# A minibinder for a Bacteroidota histidine kinase

We start with a 72-residue minibinder that rests a helix and a strand against a histidine kinase from Bacteroidota, shown here as what may be a single domain. Every structure and every effect on binding that follows is inferred by computation, and none is measured.

The target: MLTVFTHKDKPFKNVRSIIEDKKGNIWLGAADGCWRYDGSTFTNFTQNFIGYIYEARKGNIWTSSQRANEGRCLLSRCDEKSLTGKKPRVTAIMSKYEGNKPRIFGILEANDESIWFGTMVYGLNRYEANTITDFKSKADQK

The starting design: PSRLERAVRMVVETMAEQGVLRIGVLEIIPIRARSGADYDLRRVRDDDGDVHAEVVDADNRPLLVWVVPRPQ

Structure prediction before any mutation:
């Protein structure tokens, strides 16, 4: 369910990351979700704890999240075409058990539009063509 | 102020209102502007024990500073 608040309500809690997208909207990754601020209102896109947010070139919004009770991290994508509607489409790309510190450190897009992301202790990963390839850390690759 | 600056200010105000800024644990919140520039929002405790929030660039130069007075 999409919940909309005015900026005066300040509905978010424990913000972990902040980005400005190409359209000038502000995204907040918070303990109580992913929030978008358009200058007037805050819109919530999920209730998961959000650690990182990344805007891909085509406007898709990528997020990392945590389910601490399950020891899992989650990589998700919100399709750009759905961002203007009331029910944005969020797709879970990866859900992985990570133990006692289940987090994704960062997300970036390579020039070939693949999505790269790192996990806390277990390495670098690439998402491309619906396939996740798990790479060892750079230290392990020497 | 820019939309990004307004949002960051609201984040700092929320931290102060919820008492998070008074906790002794220093946290760093990454900020990415649409230009691609990266900044950090971080908490700083001054000599009087008041908590400040500041935005610094990649060279740790403070760009914005907020002082959150201690409640009495």
């Amino acid at each position: 369910m999409l919940t909309v608040f005015t900026h005066k309500d300040k509905p978010f809690k424990n913000v972990r990351s902040i980005i400005e997208d190409k359209k000038g909207n502000i995204w907040l990754g918070a303990a109580d979700g992913c929030w978008r601020y358009d200058g007037s209102t805050f819109t919530n896109f999920t209730q998961n704890f959000i650690g990182y947010i990344y805007e891909a070139r085509k406007g898709n919004i990528w997020t990392s999240s945590q389910r601490a009770n399950e020891g899992r991290c989650l990589l998700s994508r919100c399709d750009e075409k759905s961002l203007t509607g009331k029910k944005p489409r969020v797709t879970a790309i990866m859900s992985k058990y990570e133990g006692n510190k289940p987090r994704i450190f960062g997300i970036l897009e390579a020039n070939d539009e693949s999505i790269w992301f790192g996990t806390m202790v277990y390495g670098l990963n690439r998402y491309e063509a619906n396939t996740i390839t798990d790479f060892k850390s750079k230290a392990d690759q020497k | 102020p820019s939309r990004l600056e307004r949002a960051v200010r609201m984040v700092v105000e929320t931290m102060a209102e919820q008492g998070v800024l008074r906790i002794g644990v220093l946290e760093i919140i990454p900020i990415r502007a649409r230009s691609g520039a990266d900044y950090d929002l971080r908490r700083v405790r001054d000599d009087d024990g008041d908590v400040h929030a500041e935005v610094v660039d990649a060279d740790n130069r403070p760009l914005l500073v907020w002082v959150v007075p201690r409640p009495q």

On the binder's helix, L4, A7, M10, V11 and T14 cover a hydrophobic patch formed largely by the target's F12, V15, I26, L28, Y37 and F42. Near one end of the helix, R3 hydrogen-bonds to the target's backbone at G24 and D38. Toward the other, E13 and E17 form salt bridges with the target's K10.

The binder's strand runs alongside a target strand, with P30 and R32 making backbone hydrogen bonds to the target's I18 and E20. Two salt bridges flank this pairing: binder E27 to target R16, and binder R34 to target E20.

Each candidate is built on the running best and compared with it. Substitutions always refer to the binder.

## Along the helix and the strand

We begin with L4→R/A33→E, which ranks far worse. L4 lies against the target's I26, and A33 just grazes its E20. The candidate has no reliable modelled pose, so its new contacts are unknown. Charge beside a hydrophobic residue, or one acid beside another, could each be costly.

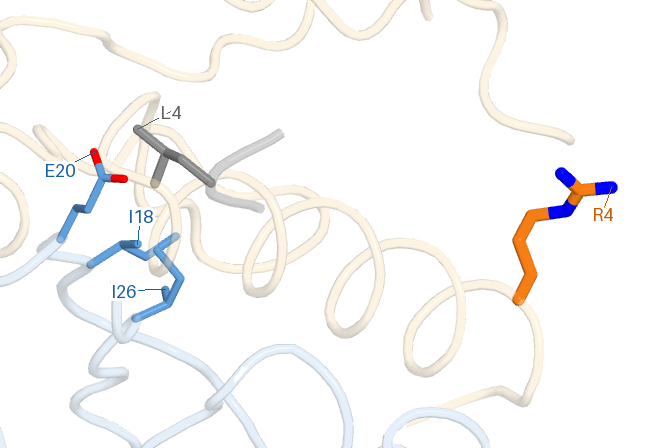
L4→R, overlaid on the earlier pose near target I18, E20 and I26, with the old side chain gray, the new one orange and target residues blue. These views use one predicted model apiece and draw its polar contacts as dashes; the discussion ignores those that don't recur across predictions.

With V8→R/R32→N, predicted binding is greatly reduced, and no dependable pose emerges. V8 lightly touches the target's I18, while R32 pairs with the target strand and leans on I19. Asparagine keeps the backbone groups for that pairing, but has a shorter side chain and suits strands less well. The bulky charge at position 8 is another suspect.

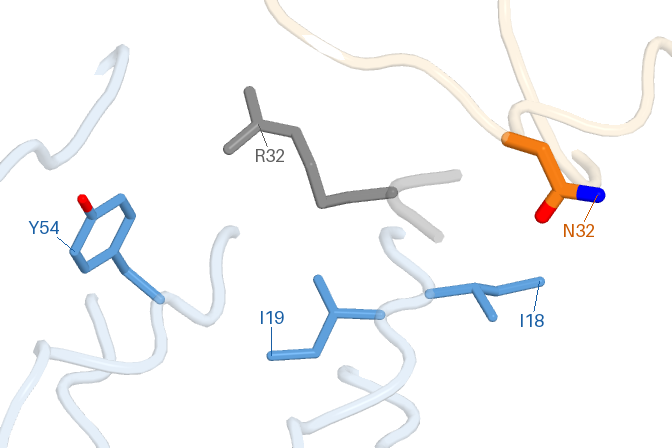
R32→N, overlaid on the earlier pose, with target I18, I19 and Y54.

I29→K/R32→M is expected to be a much weaker binder, with an uncertain placement. I29 lies across the target's V15, R16, S17 and I18. Lysine would bring positive charge to a partly hydrophobic spot beside an arginine, though we cannot separate that from the change at 32.

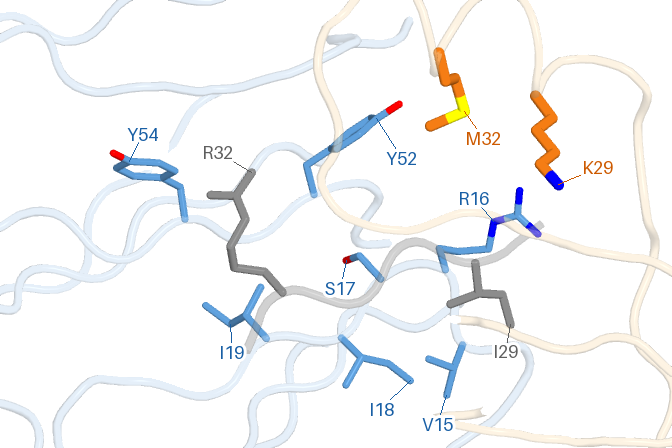
I29→K and R32→M, overlaid on the earlier pose, with target residues including V15 to I19.

R6→F/R32→M also ranks far worse and cannot be placed reliably. R6, on the helix, only brushes the target's Y37 and G39. Methionine at 32 appears in two poor candidates with different partners, suggesting that a long hydrophobic chain does not stand in for arginine here.

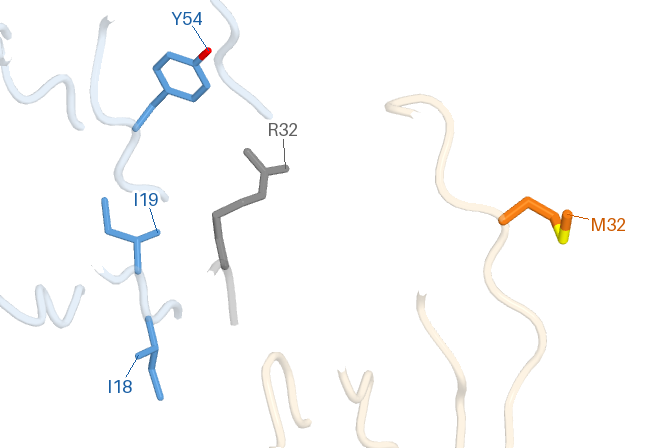
R32→M, overlaid on the earlier pose, with target I18, I19 and Y54.

L4→R/I31→V is predicted to impair binding severely, leaving the pose in doubt. Arginine again replaces the leucine against the target's I26, while valine trims a carbon from the strand residue resting on its I18. The recurring arginine is the likelier cause, although neither substitution is tested alone.

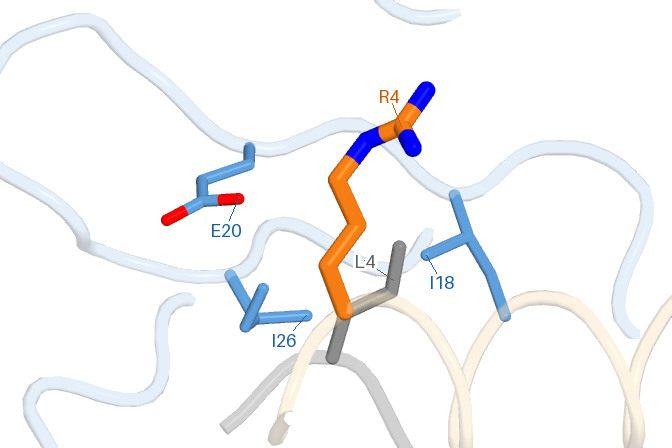
L4→R, with target I18, E20 and I26.

## The hydrophobic patch and its borders

For A7→L/R32→K, predicted binding is reduced, though the complex holds together. A7 contacts the target's I26 and Y37, and leucine extends that reach to L28 and F42. K32 keeps the backbone pairing and the contact with I19, but the binder's I29 loses touch with target R16. So more hydrophobic contact does not guarantee a better design. Leucine may crowd the helix, or lysine may be an imperfect replacement.

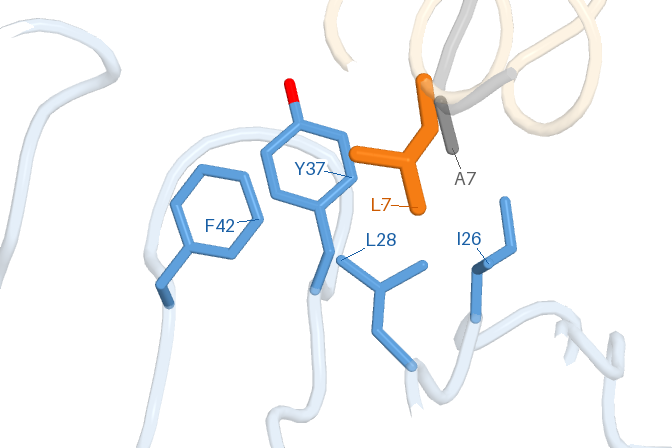
A7→L, with target I26, L28, Y37 and F42.

L4→I/V8→T ranks about the same as the running best. I4 keeps the contact with the target's I26 and adds E20, while T8 skims I18 just as valine does. The binder's A7 slips away from target Y37. Both substitutions roughly preserve size, which may explain the tolerance, but neither is carried forward.

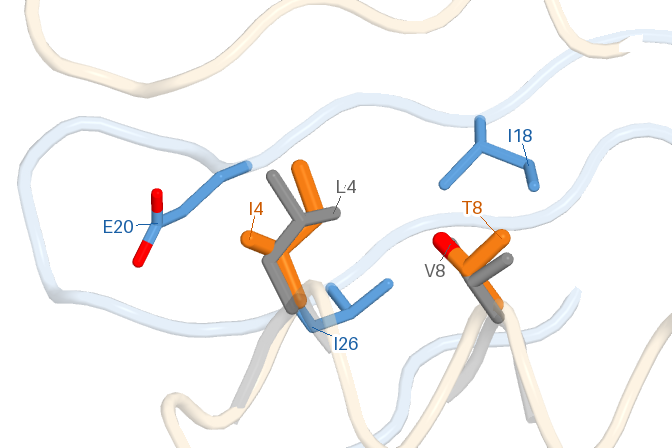
L4→I and V8→T, with target I18, E20 and I26.

With I29→V/D47→R, predicted binding is essentially unchanged. Valine reaches the same target residues as isoleucine, V15 through I18, although the binder's P30 loses its contact with S17. Loop position 47 has no lasting target contact with either charge. A smaller branched hydrophobic residue appears sufficient at 29.

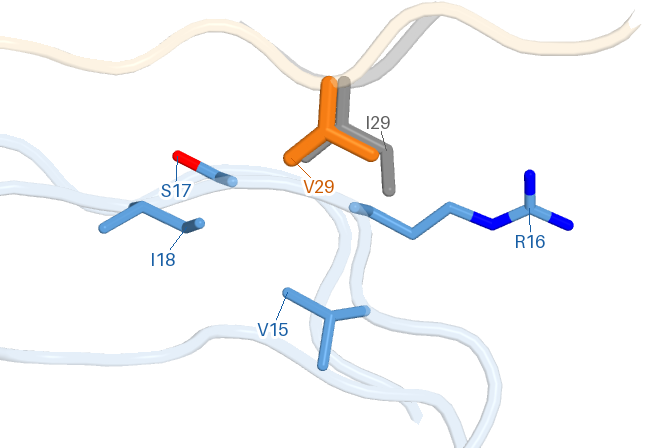
I29→V, with target V15, R16, S17 and I18.

L4→I/A33→Q is expected to be a far weaker binder, and its pose is unresolved. We have already seen isoleucine tolerated against the target's I26, so suspicion falls on glutamine. Alanine at 33 makes only glancing contact with target E20, yet its smallness may matter to the fit or to the binder's own fold.

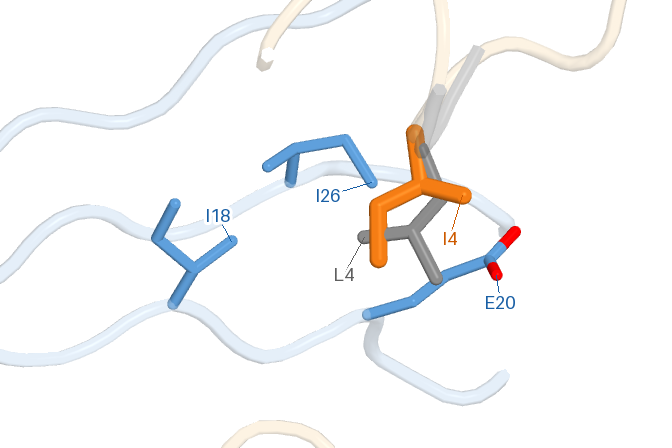
L4→I, with target I18, E20 and I26.

## The flanks of the strand and the start of the helix

E27→N/R34→E leaves predicted binding about where it is. N27 gives up the contact and salt bridge with the target's R16, which the binder's I29 also stops touching. E34 loses the salt bridge to target E20, but keeps the backbone hydrogen bond and still lies against E20 and K22. Both salt bridges therefore look dispensable, perhaps because water competes for such charges.

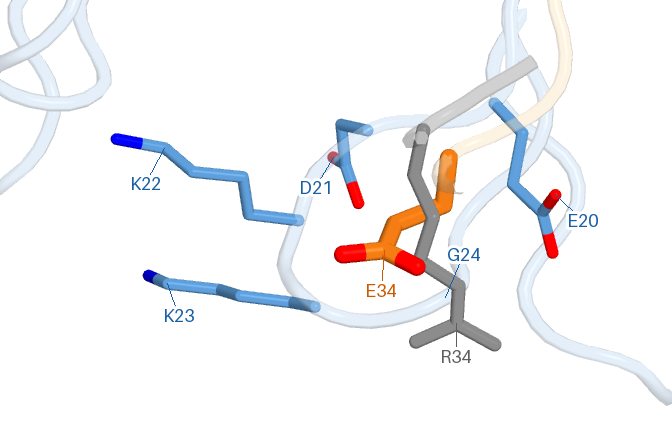
R34→E, with the target segment from E20 to G24.

E27→A/R32→I ranks far worse, with no trustworthy pose. Alanine removes the salt bridge to the target's R16, but asparagine does so too without evident cost. That points toward position 32, beside target I19, even though isoleucine usually suits strands.

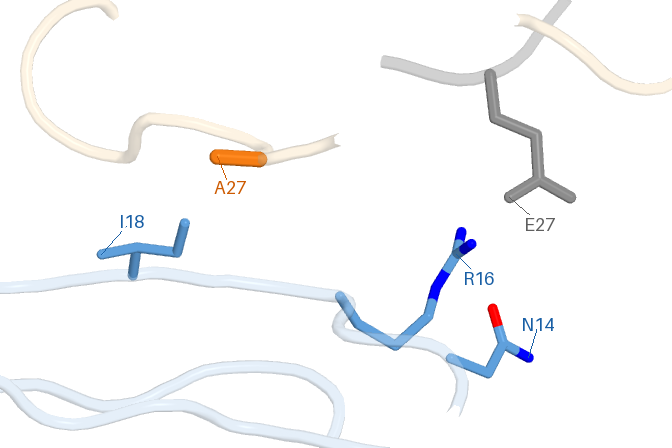
E27→A, overlaid on the earlier pose, with target N14, R16 and I18.

Predicted binding drops sharply for R32→D/A33→K, whose placement is again uncertain. A short acid replaces the arginine next to the target's I19, and a long side chain replaces the alanine near E20. Lysine might in principle pair with that glutamate, but no benefit shows in this combination.

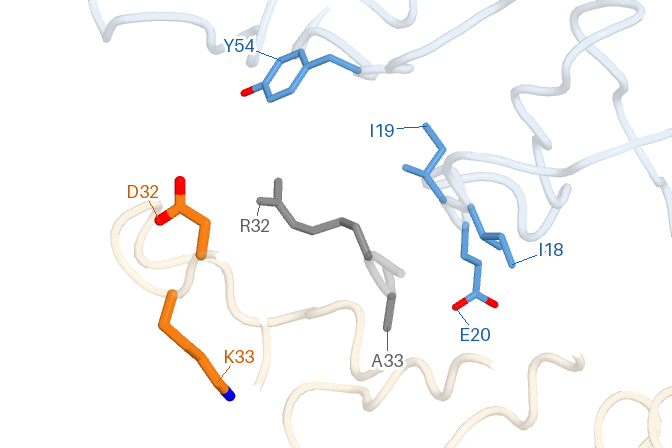
R32→D and A33→K, overlaid on the earlier pose, with target I18, I19, E20 and Y54.

R3→K/V11→L is predicted to impair binding heavily, and yields no settled pose. R3 bonds to the target's backbone at G24 and D38 while lying along I26 and Y37. Lysine keeps the charge but lacks arginine's broad, flat hydrogen-bonding group. V11 nestles among target F12, V15 and L28, where leucine may be too large. Either conservative-looking substitution could be responsible.

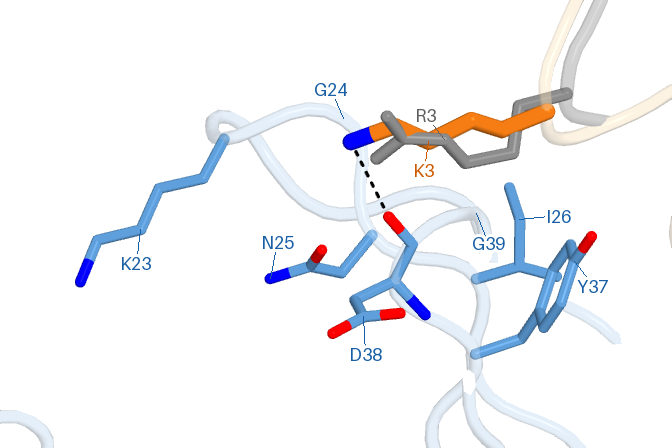
R3→K, with target residues including G24, I26, Y37 and D38.

E27→D/A33→F is expected to be a much weaker binder, and cannot be positioned with confidence. Aspartate shortens the acid facing the target's R16, and phenylalanine puts a large ring near its E20. Acidic, neutral, basic and aromatic replacements for A33 have now all appeared in poor candidates, which suggests a limit on size.

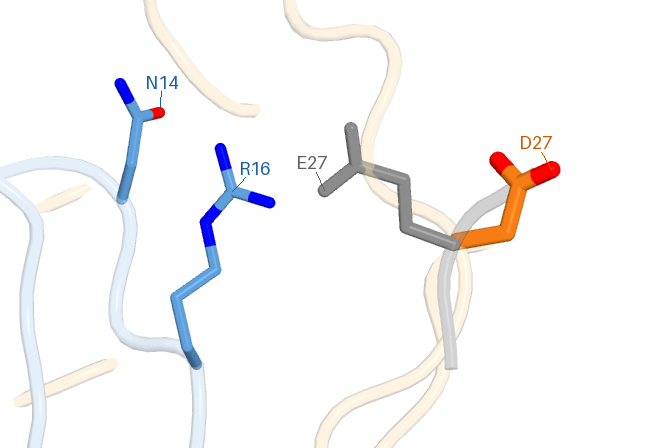
E27→D, with target N14 and R16.

## The helix face and its rim

A16→S/E17→R ranks better and becomes the running best. Position 16 has no persistent target contact before or after. At 17, the salt bridge with the target's K10 gives way to two positive charges close together, while the binder's L4 gains a contact with target E20. These contacts do not readily explain the gain, and we cannot credit either substitution alone.

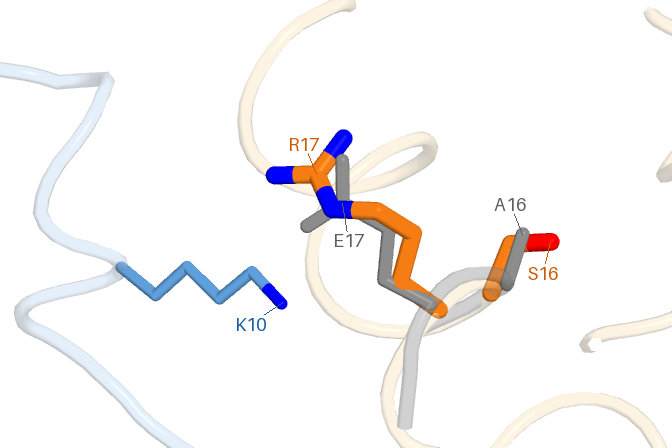
E17→R and A16→S, with target K10.

On that new background, R3→Q/M10→F is predicted to impair binding. Q3 keeps the hydrogen bond to the target's G24 and the contacts with I26 and Y37, but loses D38 and G39. F10 stays on target F42 and gains F12 while giving up H7 and Y37. The binder's R17 also moves away from target K10. The lost backbone bond, or a rigid ring replacing flexible methionine, could account for the decline.

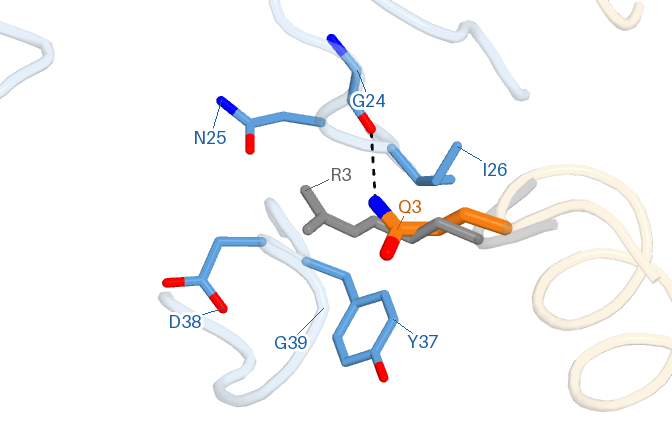
R3→Q, with target residues including G24, I26, Y37 and D38.

M10→V/V11→W ranks far worse, with no credible pose. In the running best, M10 reaches the target's H7, Y37 and F42, and V11 sits among its F12, V15, I18 and L28. Valine may fall short at 10, while tryptophan probably overfills the space at 11, consistent with the earlier leucine result.

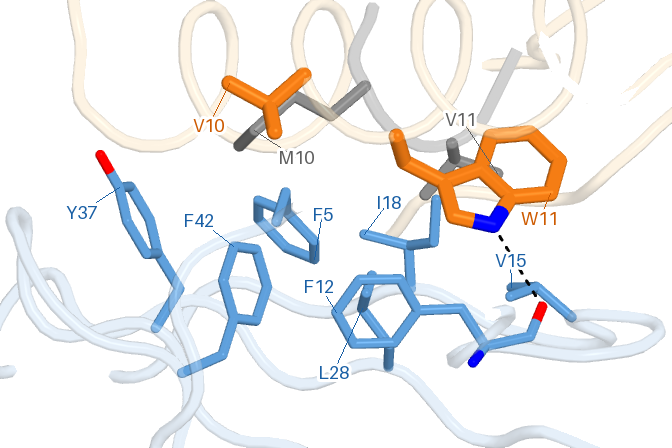
V11→W and M10→V, with target residues including F12, V15, L28, Y37 and F42.

With V8→I/P71→Q, predicted binding is improved, and this candidate becomes the running best. I8 touches the target's I18 as lightly as valine does, and loop position 71 stays clear of the target. Elsewhere, the binder's M15 gains a contact with target N14, and R17 no longer sits close to the like-charged K10. A small adjustment of the helix may underlie this, though neither substitution is isolated.

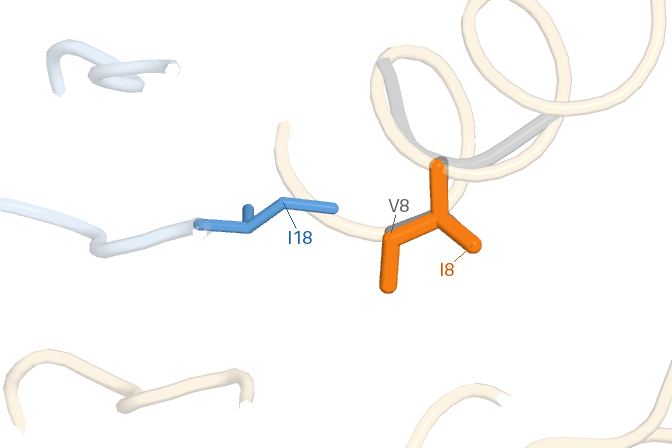
V8→I, with target I18.

## The interface as a whole

The best design overall carries V8→I/A16→S/E17→R/P71→Q. It ranks far better than the start, and its predicted interface is a confident one.

Its sequence: PSRLERAIRMVVETMSRQGVLRIGVLEIIPIRARSGADYDLRRVRDDDGDVHAEVVDADNRPLLVWVVPRQQ

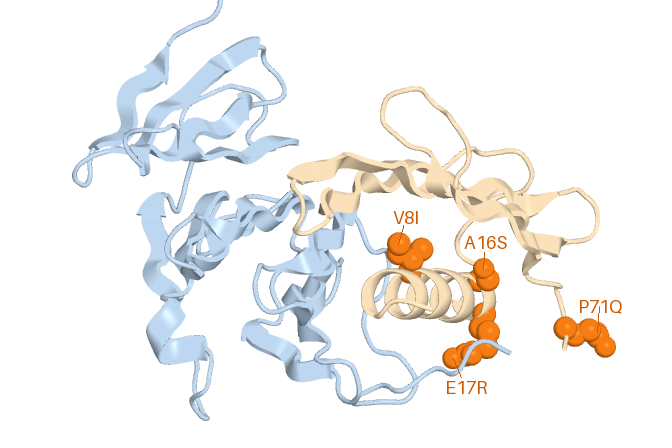
The final complex, with the target pale blue, the binder pale orange and the side chains that differ from the start as orange spheres.

So what does this target want? The predictions favor keeping the central contacts and making changes around them, with the caution that substitutions are only ever tried in pairs.

On the binder's helix, they favor arginine at 3 to bond with the target's backbone at G24 and D38. Over the hydrophobic patch, they favor leucine or isoleucine at 4, alanine at 7, methionine at 10 and valine at 11, with T14 and M15 extending the contact. Position 8 accepts a compact branched residue, with isoleucine in the best design.

On the binder's strand, they favor isoleucine or valine at 29, isoleucine at 31, and backbone pairing from P30 and R32 to the target's I18 and E20. Arginine is preferred at 32, where only lysine among the replacements retains a pose, and alanine at 33.

The predictions argue against charge at 4, 8 or 29, extra bulk at 7, 11 or 33, and shorter or hydrophobic residues at 32. Salt bridges to the target's K10, R16 and E20 appear optional: the modelled interface depends more on close hydrophobic fit and backbone hydrogen bonds.